The surface this nanobody covers is mostly helical and rich in acidic side chains, with a tyrosine among them and a nonpolar patch of leucine and methionines nearby. It belongs to a bacterial DUF3791 domain-containing protein.

The target sequence: MTAHPILLQKKYARIAALYAEKTGLSLASALKKFYHSNVYKLMSQGISDMHCMSDDYLVEELLSEE

The starting nanobody: QVQLQESGGGLVQPGGSLRLSCAASGFTSSIKAMYWVRQAPGEGREWVSVIFIKRGSTYYADSVKGRFTIARDNVKNTLYLLMDSLKSDDTAVYYCAARTRPRFSPDEFDHWGQGTQVTVSS

Computed backbone of the complex, before any changes:
């Protein structure tokens, strides 16, 4: 599946917001943690259609990195 | 260390059902998530399903959604994959996998079982 750059950026924003909500972190802190995560790394590389997984799934993977 | 051993694979007709099991032993308290991954002949590995241990949440690949169910018995430390409405393209070796650390690639998990063959043939 081909990732559209604008849609992918919107997905990153949704994931960071959900992560902030679930952790109680500020949005700034949640963004920092997300962009330094292996979840983001895999999504940004387009490997194994990781970017096509649901927002909820990806947030659960992100939460489990802690 | 964590050790995983699958069982329950076999030959089944299209439309049939099968239950796979994965027994986990060792330092199982470190497991963050458990996965089913399959590999068809001549193909790469395909993620099938996951259960996250802490929250109990489950997710499925679109290709199996509505037909497969992942479940875990916390007392026995056993992971299950209940497969219904099996199709010929479900034929594969099914692996149980566990993650205790962040993944560095989508198909790299800390711990893997040996795999169990599922064959769906008419």
């Amino acid at each position: 599946m081909t990732a559209h750059p604008i849609l992918l950026q919107k997905k990153y924003a949704r994931i960071a917001a959900l992560y902030a909500e679930k952790t109680g972190l500020s949005l700034a802190s949640a963004l920092k943690k997300f962009y330094h995560s292996n979840v983001y790394k895999l999504m940004s590389q387009g490997i194994s259609d990781m970017h096509c997984m649901s927002d909820d799934y990806l947030v659960e993977e992100l939460l489990s990195e802690e | 260390q964590v050790q995983l051993q699958e069982s329950g694979g076999g030959l089944v007709q299209p439309g049939g059902s099968l239950r796979l099991s994965c027994a986990a032993s060792g330092f199982t308290s470190s497991i963050k998530a458990m996965y089913w991954v399959r590999q068809a002949p001549g193909e790469g590995r395909e993620w099938v399903s996951v259960i996250f241990i802490k929250r109990g949440s489950t997710y499925y690949a679109d290709s199996v959604k509505g037909r497969f169910t992942i479940a875990r018995d916390n007392v026995k430390n056993t992971l299950y994959l209940l497969m219904d409405s099996l199709k010929s393209d479900d034929t594969a070796v099914y692996y149980c996998a566990a993650r205790t650390r962040p993944r560095f690639s989508p198909d790299e998990f800390d711990h893997w079982g040996q795999g169990t063959q599922v064959t769906v043939s008419s």

All structures and binding effects here are computed rather than measured, and may be mistaken. At the outset, the binder's CDR2 loop lies across the target helix bearing Asp56, Tyr57, Glu60 and Glu61, while CDR3 reaches toward target Asn38 and Ser48. Each variant mutates the incumbent, the best binder so far, and its mutations carry forward only if it takes over.

The first variant combines p.Arg55Trp, p.Tyr59His and p.Pro102His. Binder Arg55 forms a salt bridge with target Glu60, Tyr59 rests on target Asp56, Tyr57 and Glu60, and Pro102 meets target Asn38 and Glu65. Put simply, the trio is predicted to make this binder stick less tightly. No reliable pose emerges, though trading away a charge pair and two packing residues together is a plausible cause.

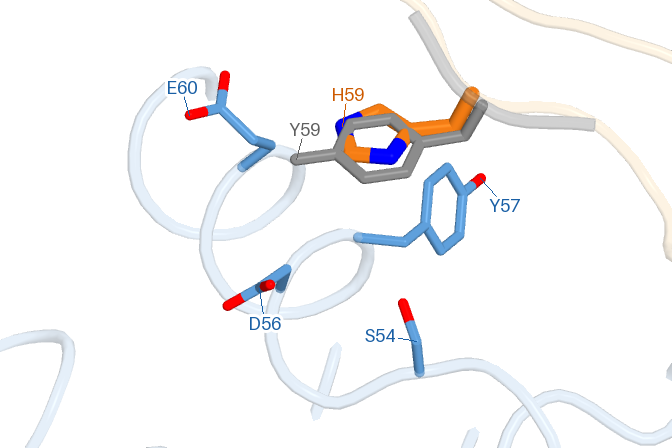
The p.Tyr59His site, with the old side chain gray, the new one orange, and target Ser54, Asp56, Tyr57 and Glu60 blue. These views use one predicted model apiece and draw its polar contacts as dashes; the text goes by what most predictions agree on, which may be fewer bonds.

Next come p.Lys32Leu, p.Phe52Ala and p.Arg103Gln. Binder Lys32 grazes target Ser64, and Phe52 covers target Tyr57, Glu60, Glu61 and Ser64. Binder Arg103 pairs with target Glu61 and hydrogen bonds to Tyr57 and, through its backbone, Asn38. With these applied, predicted binding is reduced. The new contacts are uncertain, but alanine probably leaves a gap where the ring was.

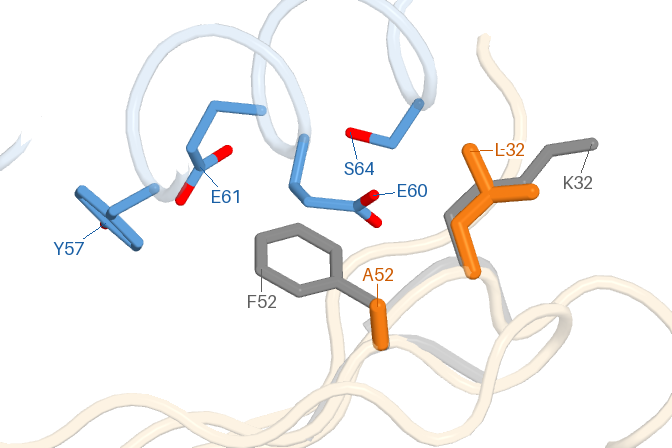
Mutations p.Phe52Ala and p.Lys32Leu, laid onto the incumbent's pose by target Tyr57, Glu60, Glu61 and Ser64.

Mutation p.Tyr59Arg replaces a ring whose hydroxyl bonds to the backbone of target Asp56, while p.Pro106Glu replaces a proline lying against target Ser48. The prediction for this pair: a worse binder. It has no dependable placement. A flexible arginine may pack less well than a flat ring, and glutamate may be unwelcome on an acidic target.

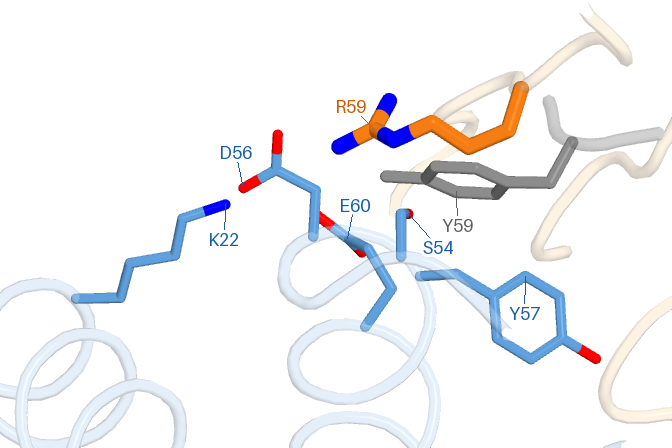
Mutation p.Tyr59Arg among target Lys22, Asp56, Tyr57 and Glu60.

Both p.Tyr35Ser and p.Arg99Phe alter partners of target Glu61. Binder Tyr35, in CDR1, hydrogen bonds to it, while Arg99 pairs with its charge and also bonds to target Ser64. The expected effect on affinity is detrimental. The pose is unresolved, but a short serine and a nonpolar phenylalanine could leave that carboxylate poorly satisfied.

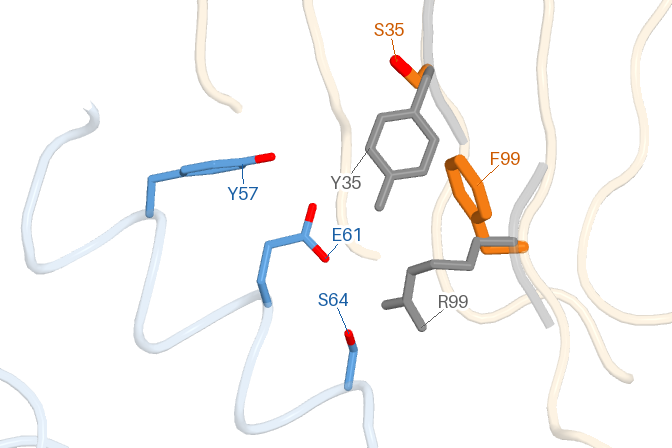
Mutations p.Arg99Phe and p.Tyr35Ser, overlaid on the incumbent's pose near target Tyr57, Glu61 and Ser64.

Another variant joins p.Ser57Asn to p.Arg103Ser. Binder Ser57 hydrogen bonds to target Glu60, and Arg103 engages target Asn38, Tyr57 and Glu61. In short, the modelled binder holds on less tightly. It finds no clear position, perhaps because serine fills little of the arginine's space or asparagine fits awkwardly beside Glu60.

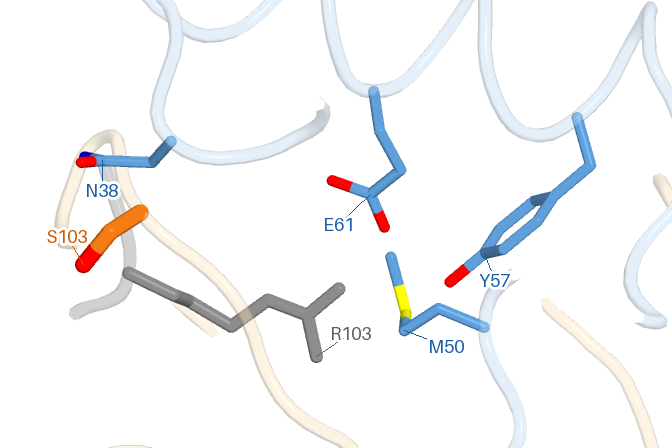
Mutation p.Arg103Ser beside target Asn38, Met50, Tyr57 and Glu61.

Mutations p.Phe52Lys and p.Tyr59Val exchange the two CDR2 rings that lie on target Tyr57 and Glu60. With both applied, binding is expected to weaken. No trustworthy contacts can be read. Lysine complements the local charge, but neither it nor valine is likely to reproduce a broad aromatic face.

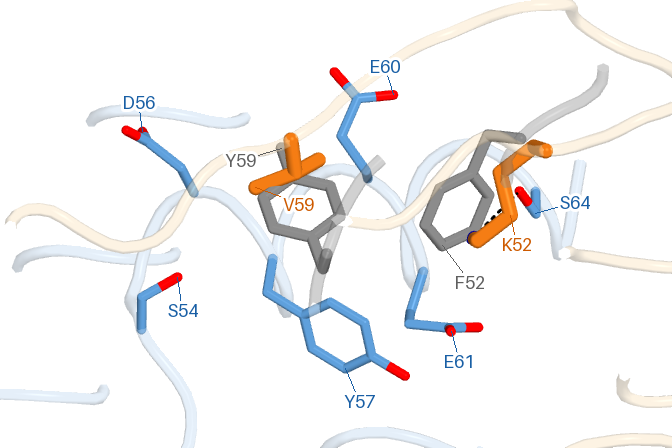
Mutations p.Phe52Lys and p.Tyr59Val along target Asp56, Tyr57, Glu60, Glu61 and Ser64.

Now p.Tyr59Phe removes the hydroxyl that bonds to the backbone of target Asp56, and p.Asp107Phe changes a CDR3 residue with no lasting target contact. The computed verdict: a better binder, and the new incumbent. Binder Phe59 still rests on target Asp56, Tyr57 and Glu60, so the hydrogen bond looks dispensable, while Phe107 finds no regular partner. The contacts do not explain the gain, although shedding a negative charge might help against an acidic surface.

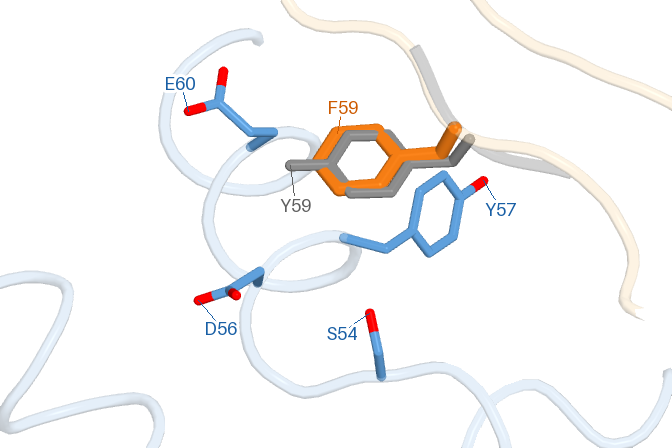
Mutation p.Tyr59Phe beside target Ser54, Asp56, Tyr57 and Glu60.

On that background come p.Arg55Tyr and p.Phe59Pro. Binder Arg55 pairs with target Glu60 and touches Leu63, close to the like charge of target Lys22, while Phe59 covers target Asp56, Tyr57 and Glu60. The predicted effect on affinity is strongly detrimental, with no convincing pose. Proline removes the aromatic face and may distort the binder's strand, which could outweigh any relief of repulsion at position 55.

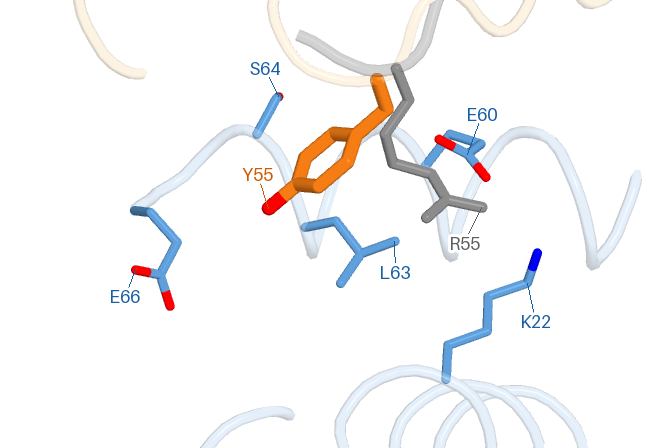
Mutation p.Arg55Tyr near target Lys22, Glu60 and Leu63.

Mutation p.Lys32Asn changes a residue that only brushes target Ser64 and Glu66, and p.Phe52Arg changes the ring over target Tyr57, Glu60, Glu61 and Ser64. Put simply, the pair is predicted to loosen the binder's hold greatly. Its placement is unclear, but positive charge seems a poor substitute for ring packing, even among glutamates.

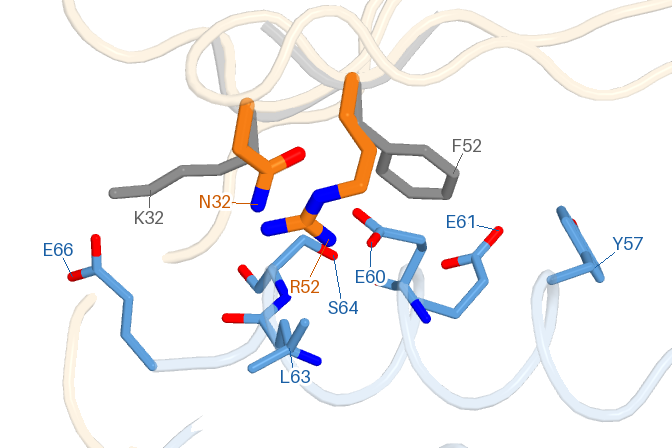
Mutations p.Phe52Arg and p.Lys32Asn, laid onto the incumbent's pose by target Tyr57, Glu60, Glu61, Ser64 and Glu66.

Three binder phenylalanines change in p.Phe52Trp, p.Phe59Arg and p.Phe104Trp. The first two share target Tyr57 and Glu60, and the third leans on target Asn38. With all three applied, modelled binding falls sharply. No pose is firm enough to assign blame, though tryptophan may be too bulky, or the ring at 59 may be missed.

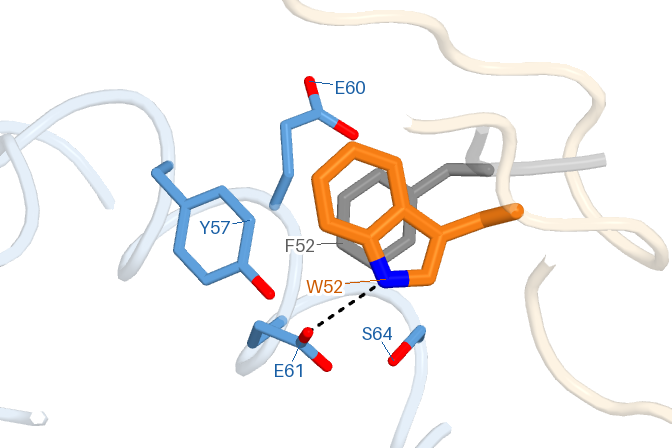
Mutation p.Phe52Trp against target Tyr57, Glu60, Glu61 and Ser64.

The pairing of p.Phe52Asn and p.Arg99Thr replaces the binder ring and the arginine that both contact target Glu61 and Ser64. The forecast: a far worse binder. The complex is poorly defined, and these small polar residues probably supply neither the packing nor the charge pairing of their predecessors.

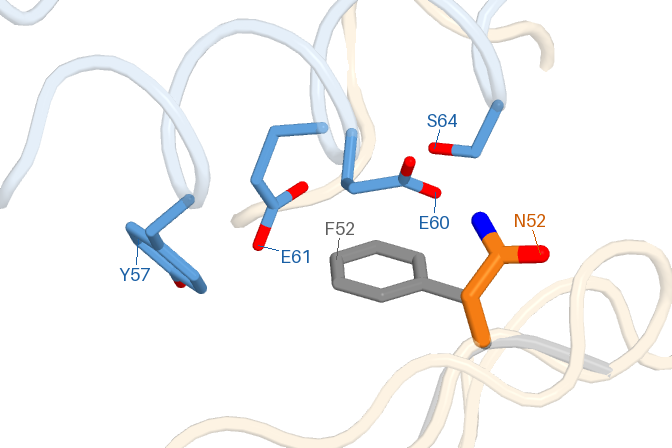
Mutation p.Phe52Asn, overlaid on the incumbent's pose with target Tyr57, Glu60, Glu61 and Ser64.

In p.Lys32Arg with p.Arg103Tyr, the binder keeps its charge at the edge near target Ser64 and Glu66, and swaps the arginine serving target Asn38, Tyr57 and Glu61. The expected effect on affinity is unfavorable. Without a settled pose the cause is a guess, but a large, rigid ring may not fit where arginine bends into place.

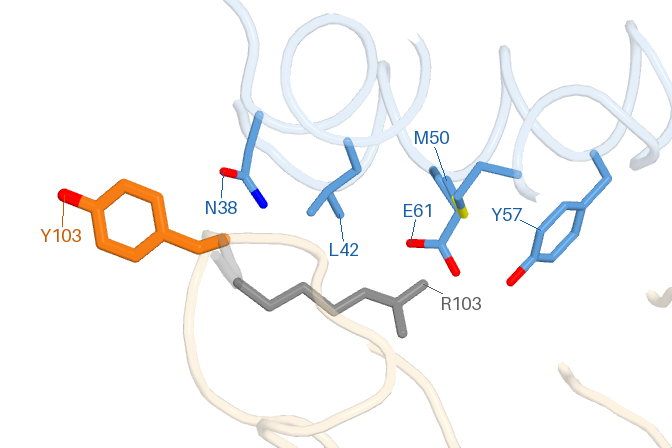
Mutation p.Arg103Tyr among target Asn38, Leu42, Met50, Tyr57 and Glu61.

Next are p.Arg55His, p.Pro102Asn and p.Pro106Ile. Binder Arg55 meets target Glu60 and Leu63, Pro102 touches target Asn38 and Glu65, and Pro106 touches target Ser48. In plain terms, this binder is predicted to stick less well. Its contacts cannot be assigned, but a mostly neutral histidine would give up the salt bridge, and replacing both prolines may loosen CDR3.

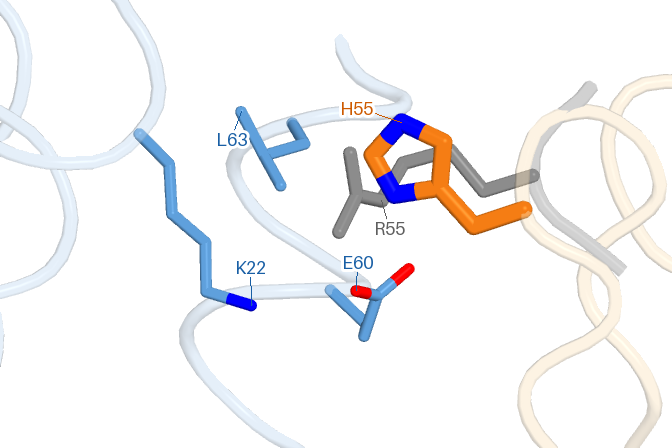
Mutation p.Arg55His beside target Lys22, Glu60 and Leu63.

Mutations p.Phe59Lys and p.Arg103Tyr change two binder residues that contact target Tyr57, one by packing and one by a hydrogen bond. With these in place, computed binding is greatly reduced, and no credible pose appears. The drop exceeds that of the other Tyr103 variant, which hints that losing the ring at 59 adds its own cost.

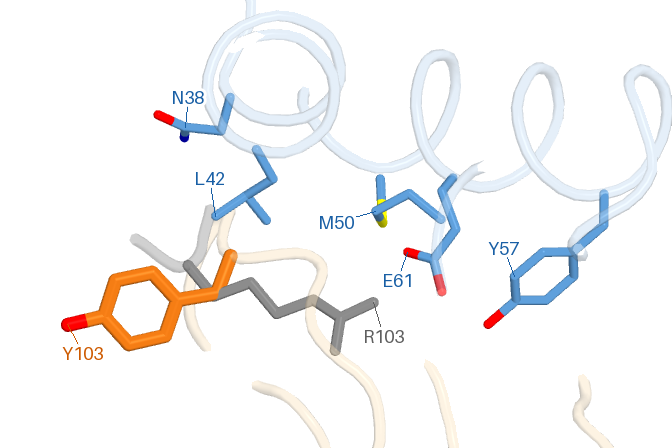
Mutation p.Arg103Tyr in this variant, with target Asn38, Leu42, Met50, Tyr57 and Glu61.

Another variant groups p.Lys32Asn, p.Phe52Asn and p.Ser57Phe. Binder Lys32 lightly touches target Ser64 and Glu66, Phe52 spans target Tyr57, Glu60, Glu61 and Ser64, and Ser57 hydrogen bonds to target Glu60. The predicted effect on affinity is detrimental. The binder's position is in doubt, but asparagine probably covers less of the helix than the ring did, and a phenylalanine side chain cannot make serine's hydrogen bond.

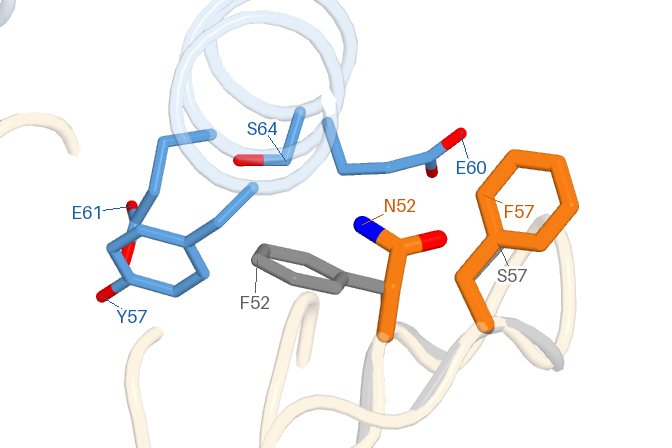
Mutations p.Phe52Asn and p.Ser57Phe, laid onto the incumbent's pose by target Tyr57, Glu60, Glu61 and Ser64.

Two CDR3 neighbors change in p.Phe104Arg and p.Ser105Gly. Binder Phe104 lies against target Asn38, and Ser105 skims target Leu42. The prediction: a better binder, which becomes the incumbent. Both new residues only graze Leu42, but binder Arg103 now presses against it. Glycine may let the loop settle closer, and the added positive charge may suit the target, though their contributions cannot be separated.

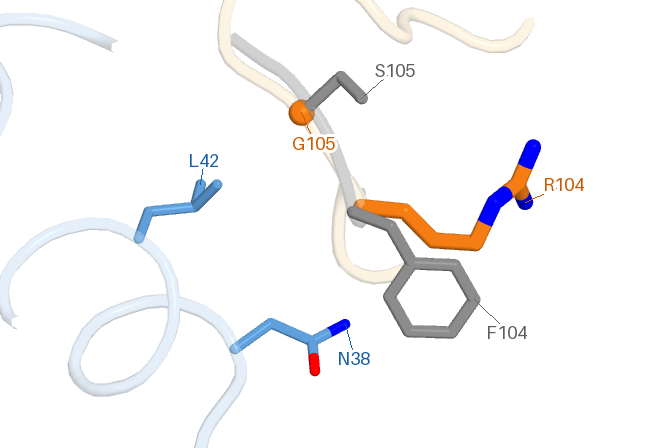
Mutations p.Phe104Arg and p.Ser105Gly beside target Asn38 and Leu42.

Then come p.Ala33Ser, p.Arg103Ile and p.Pro106Leu. Binder Ala33 has no regular target partner, Arg103 contacts target Asn38, Leu42 and Tyr57 and pairs with Glu61, and Pro106 rests on target Ser48. With these applied, predicted binding is enhanced, and the variant takes over as incumbent. Binder Ile103 gives up the salt bridge and the bond to target Tyr57, but keeps the backbone bond to Asn38 and nestles against Leu42, Met50 and Glu61. Binder Leu106 reaches target Met53, while Ser33 makes no lasting contact. Elsewhere, binder Tyr35 now leans on and hydrogen bonds to target Tyr57, and target Ser64 trades its contacts with binder Phe52 and Arg99 for a closer one with Lys32. Covering the nonpolar patch may repay the lost charge pair, especially as binder Arg99 still serves Glu61, but no single mutation can claim the gain.

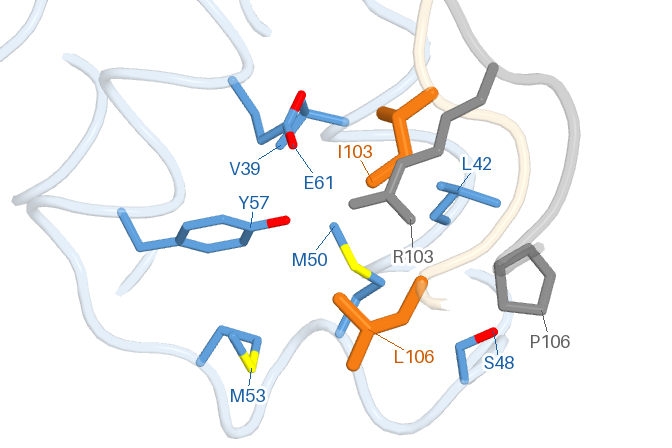
Mutations p.Arg103Ile and p.Pro106Leu among target Leu42, Ser48, Met50, Met53, Tyr57 and Glu61.

Mutation p.Phe52Tyr adds a hydroxyl to the ring over target Tyr57, Glu60 and Glu61, and p.Ser57Lys replaces the serine bonded to target Glu60. Put simply, this binder is expected to stick about as before, so the incumbent stays. Binder Tyr52 keeps the packing, reaches target Ser64 and hydrogen bonds to Glu61, but binder Tyr35 loses its own bond to that glutamate. Binder Lys57 touches target Glu60 without a hydrogen bond or salt bridge. The gains and losses may simply cancel.

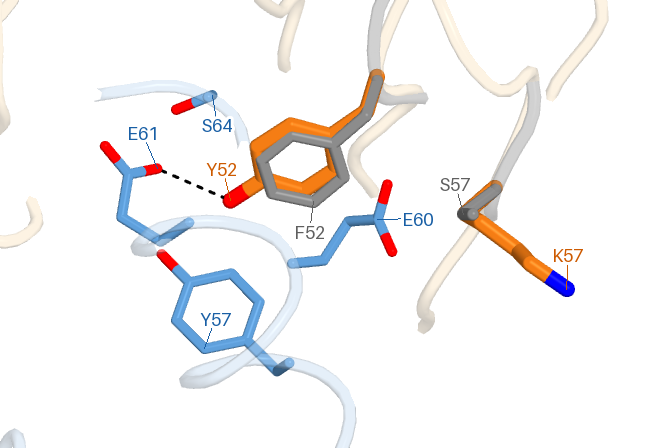
Mutations p.Phe52Tyr and p.Ser57Lys along target Tyr57, Glu60, Glu61 and Ser64.

The best design overall carries p.Ala33Ser, p.Tyr59Phe, p.Arg103Ile, p.Phe104Arg, p.Ser105Gly, p.Pro106Leu and p.Asp107Phe. It is predicted to be a far better binder than the starting nanobody, with moderate confidence in the modelled interface.

Its sequence: QVQLQESGGGLVQPGGSLRLSCAASGFTSSIKSMYWVRQAPGEGREWVSVIFIKRGSTFYADSVKGRFTIARDNVKNTLYLLMDSLKSDDTAVYYCAARTRPIRGLFEFDHWGQGTQVTVSS

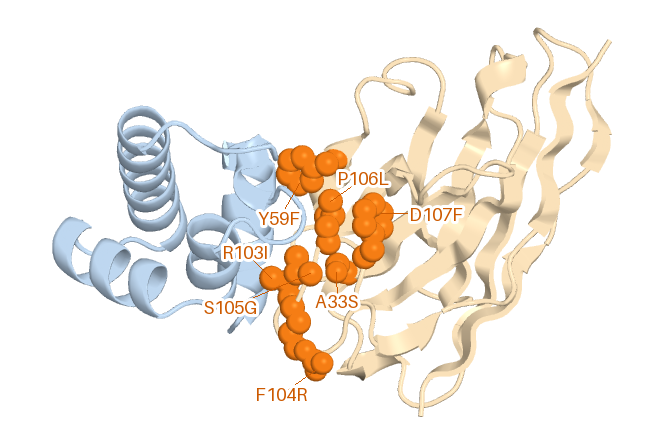
The whole final complex, with the target pale blue, the binder pale orange, and the side chains that differ from the start as orange spheres.

Every variant changes several residues, so the preference at any one position is an inference. On the acidic helix, the predictions favor aromatic rings at binder positions 52 and 59, lying over target Tyr57 and Glu60. Phenylalanine serves at both, and tyrosine appears tolerated. Around the rings they favor polar partners for the glutamates: binder Arg55 and Ser57 for target Glu60, and binder Tyr35 and Arg99 for target Glu61.

In CDR3, the predictions favor keeping Pro102 by target Asn38 and placing branched nonpolar side chains at 103 and 106, against target Leu42, Met50 and Met53, with arginine and glycine between them. They disfavor variants that put small or charged residues in place of the CDR2 rings, remove Arg55 or Arg99, or bring serine, glutamine or tyrosine to position 103. Acidic as this target is, the modelled binders gain nothing by trading aromatic packing for positive charge.